The site on this bacterial pentapeptide repeat-containing protein poses a mixed chemical problem: its loops set arginines and acidic residues beside aromatic and aliphatic side chains. A binder has to cover the nonpolar surface without burying charges that lack a partner.

Target sequence: MTRFSLVLTALLFVAAQSFGFSPSDVDSLLKQVAKQKERIICNRCDLSAAKLTDIDLSYADLRGANLSRANLRNADLRETDLREASLRDANLSYAILRGAIFCNTVLPDGGVSNKDC

Starting antibody Fv: VH: QVQLVESGGGVVQPGRSLRLSCAASGFTFDNSLNHWVRQAPGKGLEWVAVIDDDGDDKYSVDSVKGRFTISRDNSKNTLFLQMNSLRAEDTAVYYCAKTFTEPFDDELRYVWGQGTTVTVSS VL: QSVLTQPPSVSAAPGQKVTISCSGSSSNIRRSYISWYQQLPGTAPKLLIYDDKRRQSGIPDRFSGSKSGTSTTLGITGLQTGDEADYYCGTDPVSPVLGVFGGGTKLTVL

Computed backbone of the complex, before any changes:
Amino acid sequence: MTRFSLVLTALLFVAAQSFGFSPSDVDSLLKQVAKQKERIICNRCDLSAAKLTDIDLSYADLRGANLSRANLRNADLRETDLREASLRDANLSYAILRGAIFCNTVLPDGGVSNKDC
Amino acid sequence: QVQLVESGGGVVQPGRSLRLSCAASGFTFDNSLNHWVRQAPGKGLEWVAVIDDDGDDKYSVDSVKGRFTISRDNSKNTLFLQMNSLRAEDTAVYYCAKTFTEPFDDELRYVWGQGTTVTVSS
Amino acid sequence: QSVLTQPPSVSAAPGQKVTISCSGSSSNIRRSYISWYQQLPGTAPKLLIYDDKRRQSGIPDRFSGSKSGTSTTLGITGLQTGDEADYYCGTDPVSPVLGVFGGGTKLTVL
Repeated sequence: MTRFSLVLTALLFVAAQSFGFSPSDVDSLLKQVAKQKERIICNRCDLSAAKLTDIDLSYADLRGANLSRANLRNADLRETDLREASLRDANLSYAILRGAIFCNTVLPDGGVSNKDC
Repeated sequence: QVQLVESGGGVVQPGRSLRLSCAASGFTFDNSLNHWVRQAPGKGLEWVAVIDDDGDDKYSVDSVKGRFTISRDNSKNTLFLQMNSLRAEDTAVYYCAKTFTEPFDDELRYVWGQGTTVTVSS
Repeated sequence: QSVLTQPPSVSAAPGQKVTISCSGSSSNIRRSYISWYQQLPGTAPKLLIYDDKRRQSGIPDRFSGSKSGTSTTLGITGLQTGDEADYYCGTDPVSPVLGVFGGGTKLTVL
């Protein structure tokens, strides 16, 4: 391999690891949303640092999902099951969480909510 | 208590301009969506415009696009609707409304003003 | 015309119950949460119901909301003469890309 090829490979590898998400889990989630599935399911998914602005996740089953550092600006999370999920450092500006289910749920500030246990 | 008071309505000729104001009191202004809604005489409610508080996003209904501009001055806690090239069909009561969105709040806060009347007539 | 359809009028006697339907035809409206408003003559609209079925604080439980598919329904039981008003459904005002009202329903209490 040439020096250029090694440097490019290393930069792509570092960039991919910097995002902190599973491309297959995010892609699966987005396909469910695009298909307008009645209930979106992503249990224990790695959605960390994912760009999920404006997404409709209402009524979704996100138990145990890693949403750390995700961008959820304007997301609809009404009635979403967030038990055991992490929202640590997530951007929830204008997000709607009425009726979401919290038990052992890590909040953006790192605190834990047990509101619905 | 949050209160919204509209002003700036009146009777104007077609082609003229008006600027409506909506003064808010009783809260700190930063986490809200701001709306103008109108109601023509004997007609239903129509959503006219909306503005985000921190994203610079403005949205208006197609019938007023290019003629009406929504804006806000956070230092004065005031919402505006600049209405240019007024037409007879813009005759209505204009309400301002605010929605306060807190991610972890279980209650929707939605406040309406009493309205200001705009009449466009030759 | 609005993309949310309501009957133009309904009527019932005091003490009875009435329902008012609100239906949308587009997929964006079908997935929207619906709010209900009461407008007494000469007044600004008053929020009754949001998120399809949540009562606003201070609204009596004889007002209820429900949703099935693309159709949302306001129910009013124990009708009182003071309930005579125009009733509007609308998309929740929490999204800057959607903001439509139904055409309104005049409730007459006879």

All structures and binding changes here are computed predictions, not measurements. Binder residues are marked HC (heavy chain) or LC (light chain), and unmarked residues belong to the target. Numbering is sequential along each chain.

## Round 1: HC N31Q

The predicted effect of HC N31Q on binding is strongly unfavorable. HC Asn31, in CDR-H1, has no steady target contact, yet lengthening its amide side chain by one methylene leaves the complex without a reliable pose. The contacts do not explain this, and the starting design stays.

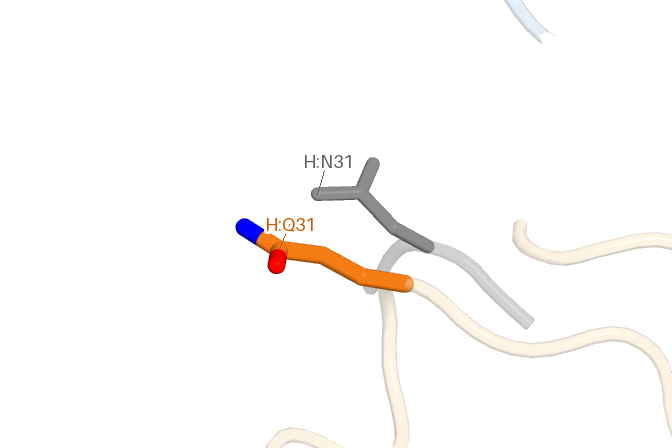
HC N31Q is laid onto the earlier pose, with the old side chain gray and the new one orange; target residues, blue in other close-ups, are too distant to be drawn. The close-ups each come from a single predicted structure, whose polar contacts are dashed; only those that persist from model to model count as bonds in the text.

## Round 2: HC L108E and LC R54H

With HC L108E and LC R54H, the modelled complex seems much more loosely bound. HC Leu108 in CDR-H3 grazes Arg98, while LC Arg54 in CDR-L2 lies near that same positive charge and forms a salt bridge with Glu79. The variant cannot be placed confidently and is dropped. A mostly neutral histidine may forfeit the salt bridge, but either replacement could be responsible.

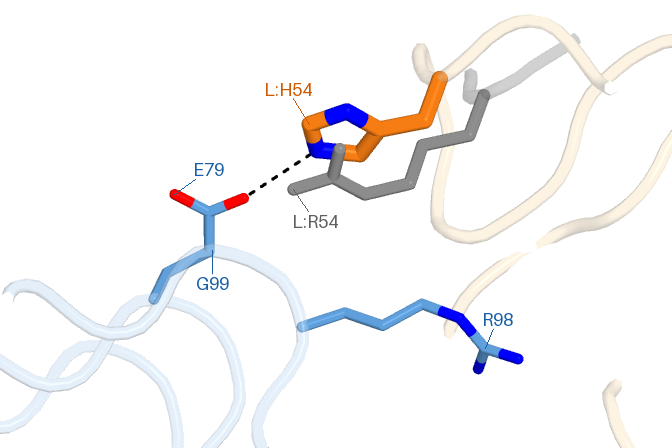
LC R54H is shown with target Glu79, Arg98 and Gly99.

## Round 3: HC D106L

Once HC D106L is introduced, the binder is predicted to hold the target far more loosely. HC Asp106 in CDR-H3 sits at the fringe of Arg98, Gly99 and Lys115, and leucine yields no dependable pose. The carboxylate plausibly complements this basic patch even without close contact, and it stays.

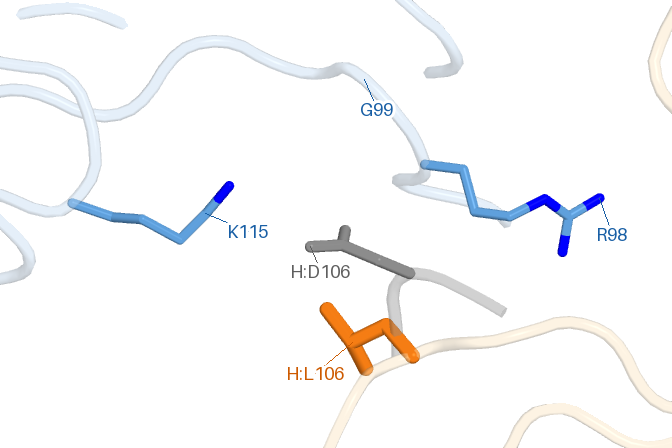
HC D106L is laid onto the earlier pose beside target Arg98, Gly99 and Lys115.

## Round 4: LC Y33F and LC S95G

For LC Y33F with LC S95G, the prediction is a probable gain in affinity. LC Tyr33 in CDR-L1 rests against Ser58, Tyr59 and Arg78; phenylalanine keeps these contacts and adds Glu79, suggesting that the ring suffices without its hydroxyl. In CDR-L3, LC Ser95 has no stable contact, whereas glycine brushes Asn74. Elsewhere, LC Val94 gains packing against Asp76, and HC Asp52 loses its contacts with Arg73 and Tyr94. Both replacements are carried forward, though their contributions cannot be separated.

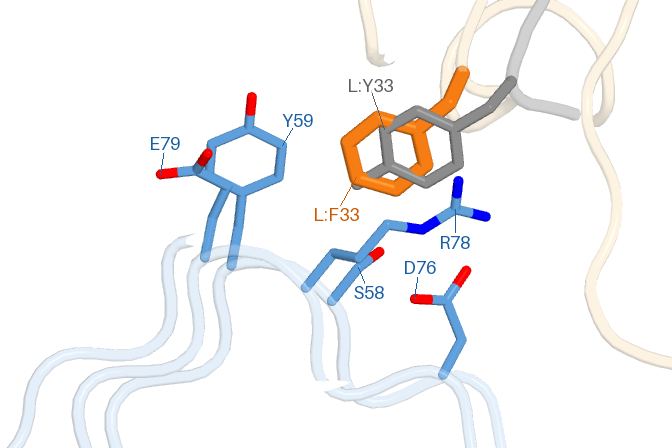
LC Y33F is shown with target Ser58, Tyr59, Asp76, Arg78 and Glu79.

## Round 5: HC P103W and LC R31N

One would expect the variant with HC P103W and LC R31N to bind about as tightly as the best design so far. HC Pro103 in CDR-H3 touches Leu92 and shares a backbone hydrogen bond with Leu97. Tryptophan keeps Leu92 and reaches Pro108, but the hydrogen bond goes, and HC Phe104 loses Leu92, Phe102 and Pro108. In CDR-L1, LC Arg31 pairs with Asp56 and bonds to the Lys37 backbone, whereas asparagine only grazes Asp56. The large new ring may offset these losses. Neither replacement is kept.

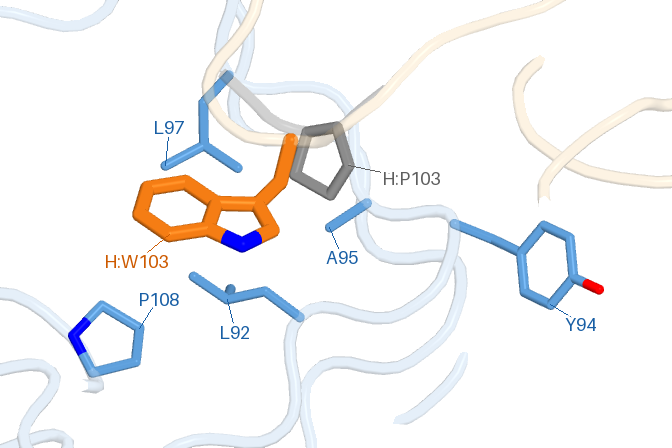
HC P103W is shown with target Leu92, Tyr94, Ala95, Leu97 and Pro108.

## Round 6: LC D51W and LC D92Q

LC D51W and LC D92Q are evaluated together, and the computed call is strongly unfavorable. LC Asp51 in CDR-L2 forms salt bridges with Arg78 and Arg98, and LC Asp92 in CDR-L3 also pairs with Arg78. No credible pose emerges, perhaps because these arginines lose their counter-charges. Both aspartates stay.

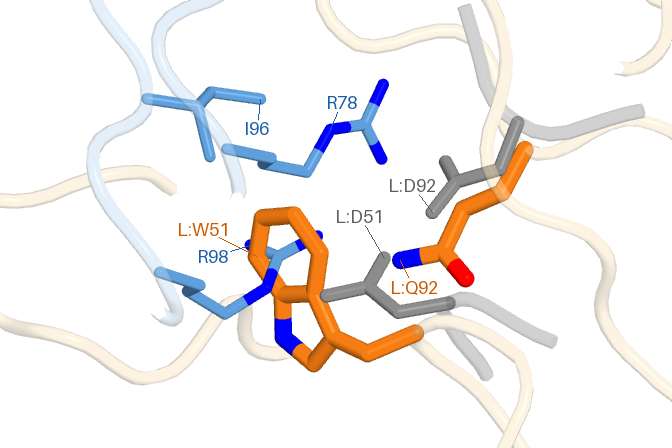
LC D51W and LC D92Q are laid onto the earlier pose beside target Arg78, Ile96 and Arg98.

## Round 7: LC V94T

With LC V94T, the predicted complex seems more loosely bound. LC Val94 in CDR-L3 lies against Asp76 and Ile96, while the variant's placement is uncertain. Threonine has a similar shape but trades a methyl for a hydroxyl, which probably suits nonpolar Ile96 less well. Valine is retained.

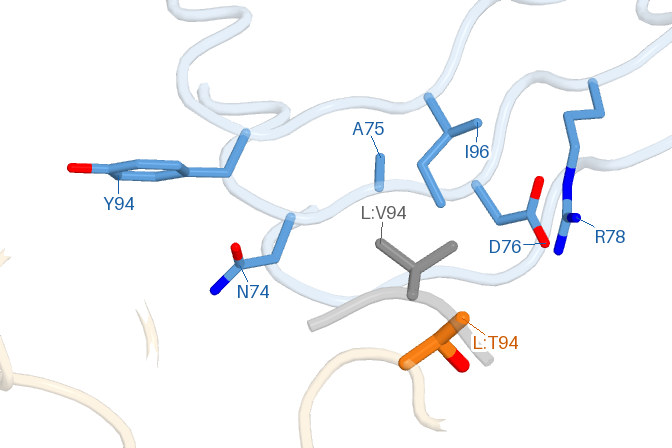
LC V94T is shown among target residues including Asp76, Arg78 and Ile96.

## Round 8: HC T101I

Once HC T101I is introduced, the binder is predicted to hold the target more tightly. HC Thr101 in CDR-H3 contacts Ile96, whereas isoleucine settles against Tyr94. HC Leu33 and HC Asp53 also engage Tyr94, through packing and a backbone hydrogen bond respectively, and HC Asp52 regains its salt bridge with Arg73. The larger nonpolar side chain appears to help seat the HC loops around the tyrosine. The replacement is carried forward.

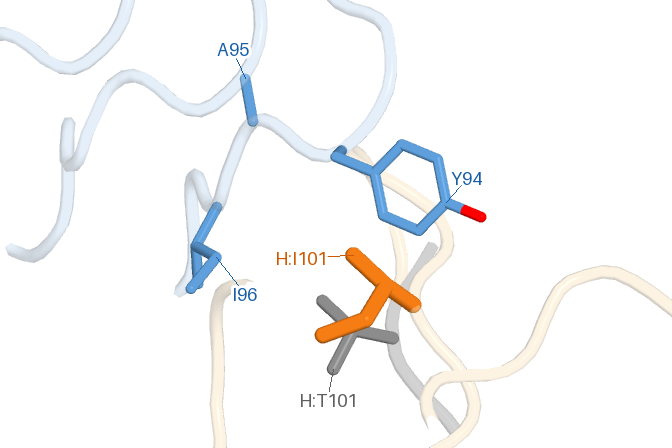
HC T101I is shown with target Tyr94, Ala95 and Ile96.

## Round 9: LC D92E

For LC D92E, the prediction suggests no real difference in affinity. LC Asp92 forms a salt bridge with Arg78; the longer glutamate preserves it, adds a backbone hydrogen bond there and also pairs with Arg98. LC Arg31 gains a bond to the Ser58 backbone. The extra reach may add little because LC Asp51 already serves both arginines. Aspartate stays.

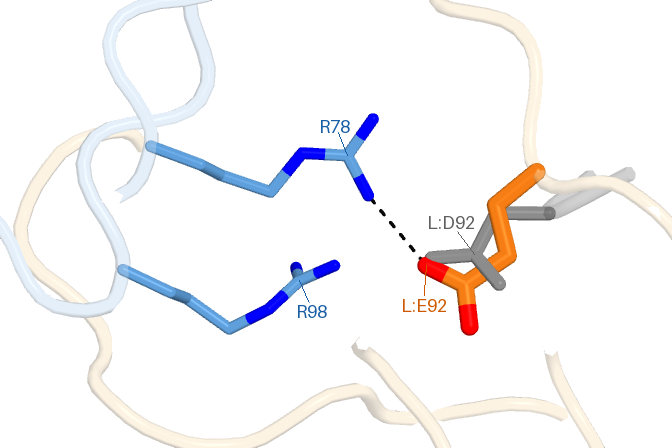
LC D92E is shown with target Arg78 and Arg98.

## Round 10: HC D52Q

One would expect HC D52Q to bind more tightly than the best design so far. HC Asp52 in CDR-H2 forms a salt bridge with Arg73 and leans on Tyr94. Glutamine keeps the tyrosine contact and hydrogen-bonds to Arg73 and Asn74. Meanwhile, HC Asp54 gains a salt bridge with Arg73, plus packing and a backbone hydrogen bond with Tyr94. The amide seems to extend the polar network while its neighbor supplies the charge. The replacement is carried forward.

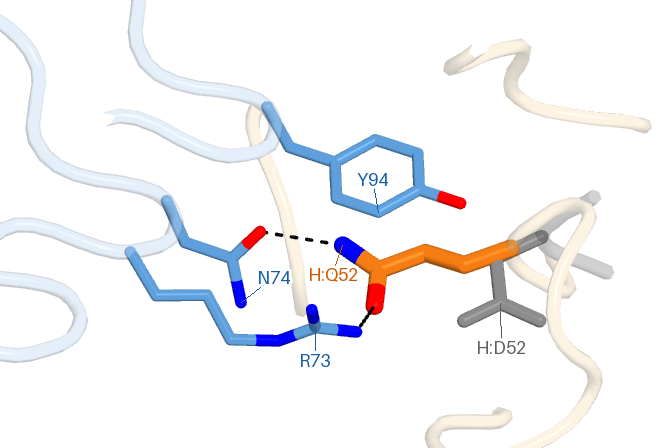
HC D52Q is shown with target Arg73, Asn74 and Tyr94.

## Round 11: LC D51W

LC D51W is evaluated alone, and the computed effect on binding is strongly unfavorable. A bulky neutral ring supplants the carboxylate bridging Arg78 and Arg98, and no trustworthy pose remains. Lost charge pairing, crowding or both are likely causes, and could suffice to explain round 6. LC Asp51 stays.

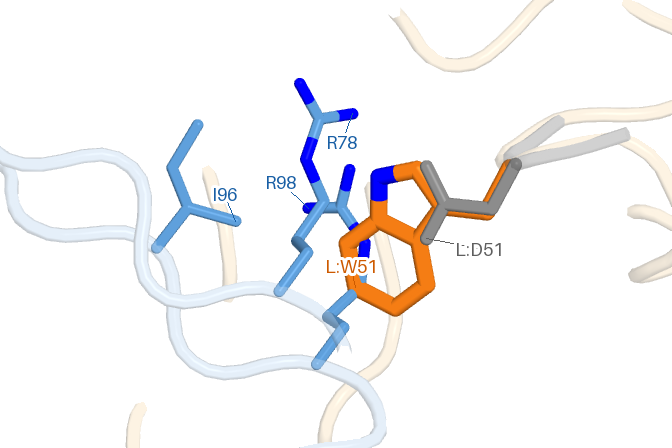
LC D51W is laid onto the earlier pose beside target Arg78, Ile96 and Arg98.

## Round 12: HC N31Q

With HC N31Q on the current background, the modelled complex seems about as tightly bound. HC Asn31 now touches Tyr94; glutamine keeps that contact, bonds to the tyrosine's backbone and reaches Ser93. HC Leu108 gains packing against Arg98, but HC Gln52 loses its bond to Arg73, possibly cancelling the gains. The replacement is not kept, though the contrast with round 1 suggests that its effect depends on the surrounding interface.

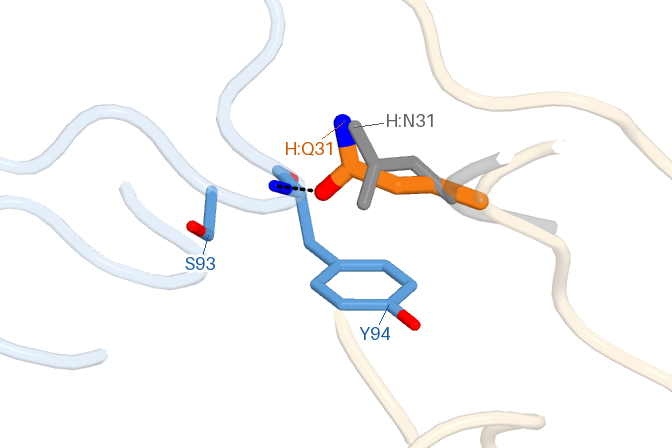
HC N31Q is shown with target Ser93 and Tyr94.

## Round 13: HC N31E and LC P96G

Once HC N31E and LC P96G are introduced, predicted binding is weaker. The packing of HC Asn31 against Tyr94 dwindles to a glancing contact with glutamate. In CDR-L3, LC Pro96 skims Asn74, while glycine skims target Asp54. Poorer tyrosine packing or a more flexible loop could account for the loss, and both replacements are dropped.

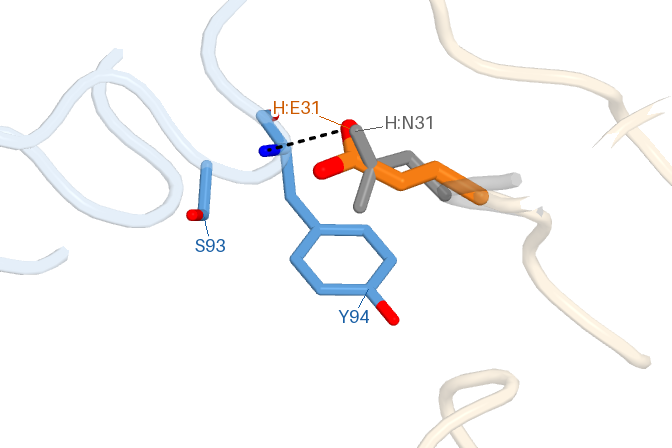
HC N31E is shown with target Ser93 and Tyr94.

## Round 14: HC Q52N and HC D106Y

For HC Q52N with HC D106Y, the prediction points to a large loss in affinity. HC Gln52 bonds to Arg73 and Asn74, and HC Asp106 now forms a salt bridge with Lys115. The variant has no well-defined pose and is discarded. Asparagine may be too short to keep those bonds, and tyrosine lacks the charge, but neither effect is isolated.

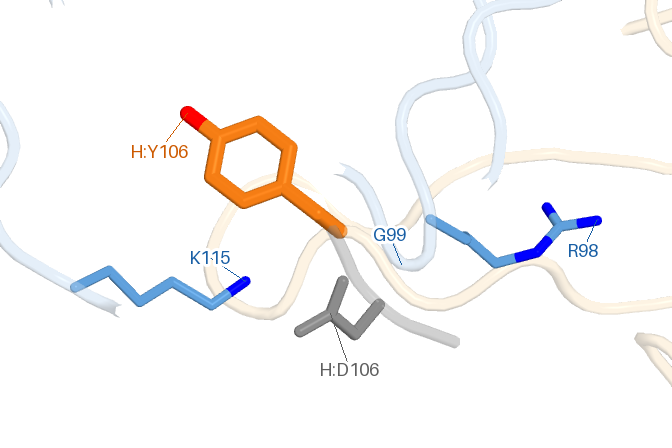
HC D106Y is laid onto the earlier pose beside target Arg98, Gly99 and Lys115.

## Round 15: LC S27F

One would expect LC S27F to bind about as tightly as the best design so far. LC Ser27 in CDR-L1 only just reaches Gln36, and phenylalanine finds no lasting partner. The position appears peripheral, and serine stays.

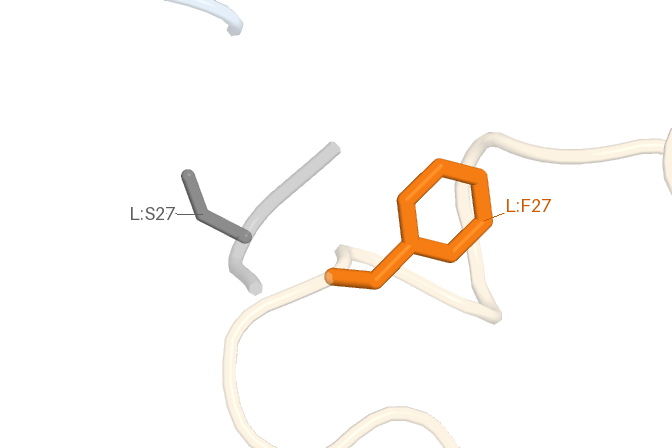
LC S27F is shown with the old binder laid onto the new pose and no target residue near enough to draw.

## The resulting design

The best design overall comes from round 10 and carries HC D52Q, HC T101I, LC Y33F and LC S95G. It is predicted to bind far better than the start, with a confidently modelled interface.

Final sequence: VH: QVQLVESGGGVVQPGRSLRLSCAASGFTFDNSLNHWVRQAPGKGLEWVAVIQDDGDDKYSVDSVKGRFTISRDNSKNTLFLQMNSLRAEDTAVYYCAKTFIEPFDDELRYVWGQGTTVTVSS VL: QSVLTQPPSVSAAPGQKVTISCSGSSSNIRRSFISWYQQLPGTAPKLLIYDDKRRQSGIPDRFSGSKSGTSTTLGITGLQTGDEADYYCGTDPVGPVLGVFGGGTKLTVL

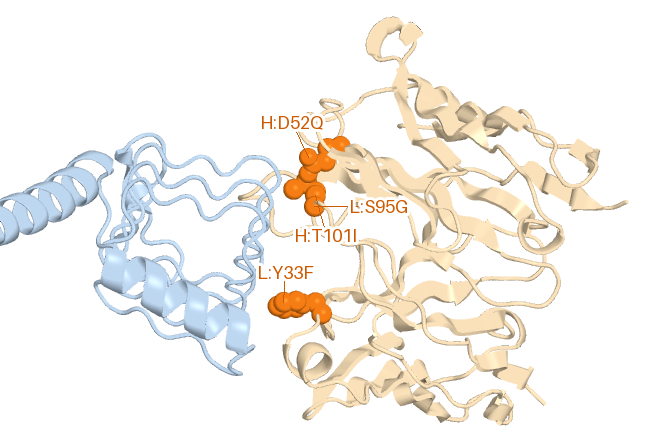
The whole final complex is shown with the target pale blue, the binder pale orange and the side chains that differ from the start as orange spheres.

## What the target wants

The predictions favor close packing around Tyr94, with nonpolar isoleucine at HC 101 supported by HC Asn31 and HC Leu33. Beside it, they favor glutamine at HC 52 for bonding to Arg73 and Asn74, while HC Asp54 and HC Asp57 supply negative charge. Carboxylates are also favored at LC 51, facing Arg78 and Arg98, and at HC 106, facing Lys115; either acid serves at LC 92.

The modelled interface further rests on an aromatic ring at LC 33 against Tyr59 and Arg78, a small nonpolar side chain at LC 94 against Ile96, and LC Arg54 paired with Glu79. HC Phe104 covers Leu92, Phe102, Leu107 and Pro108, although no round replaces it.

The predictions argue against exchanging the acids at LC 51 or HC 106 for bulky neutral residues, and against adding a hydroxyl at LC 94. Extra contacts alone, as at LC 92 or HC 31, do not ensure a predicted gain.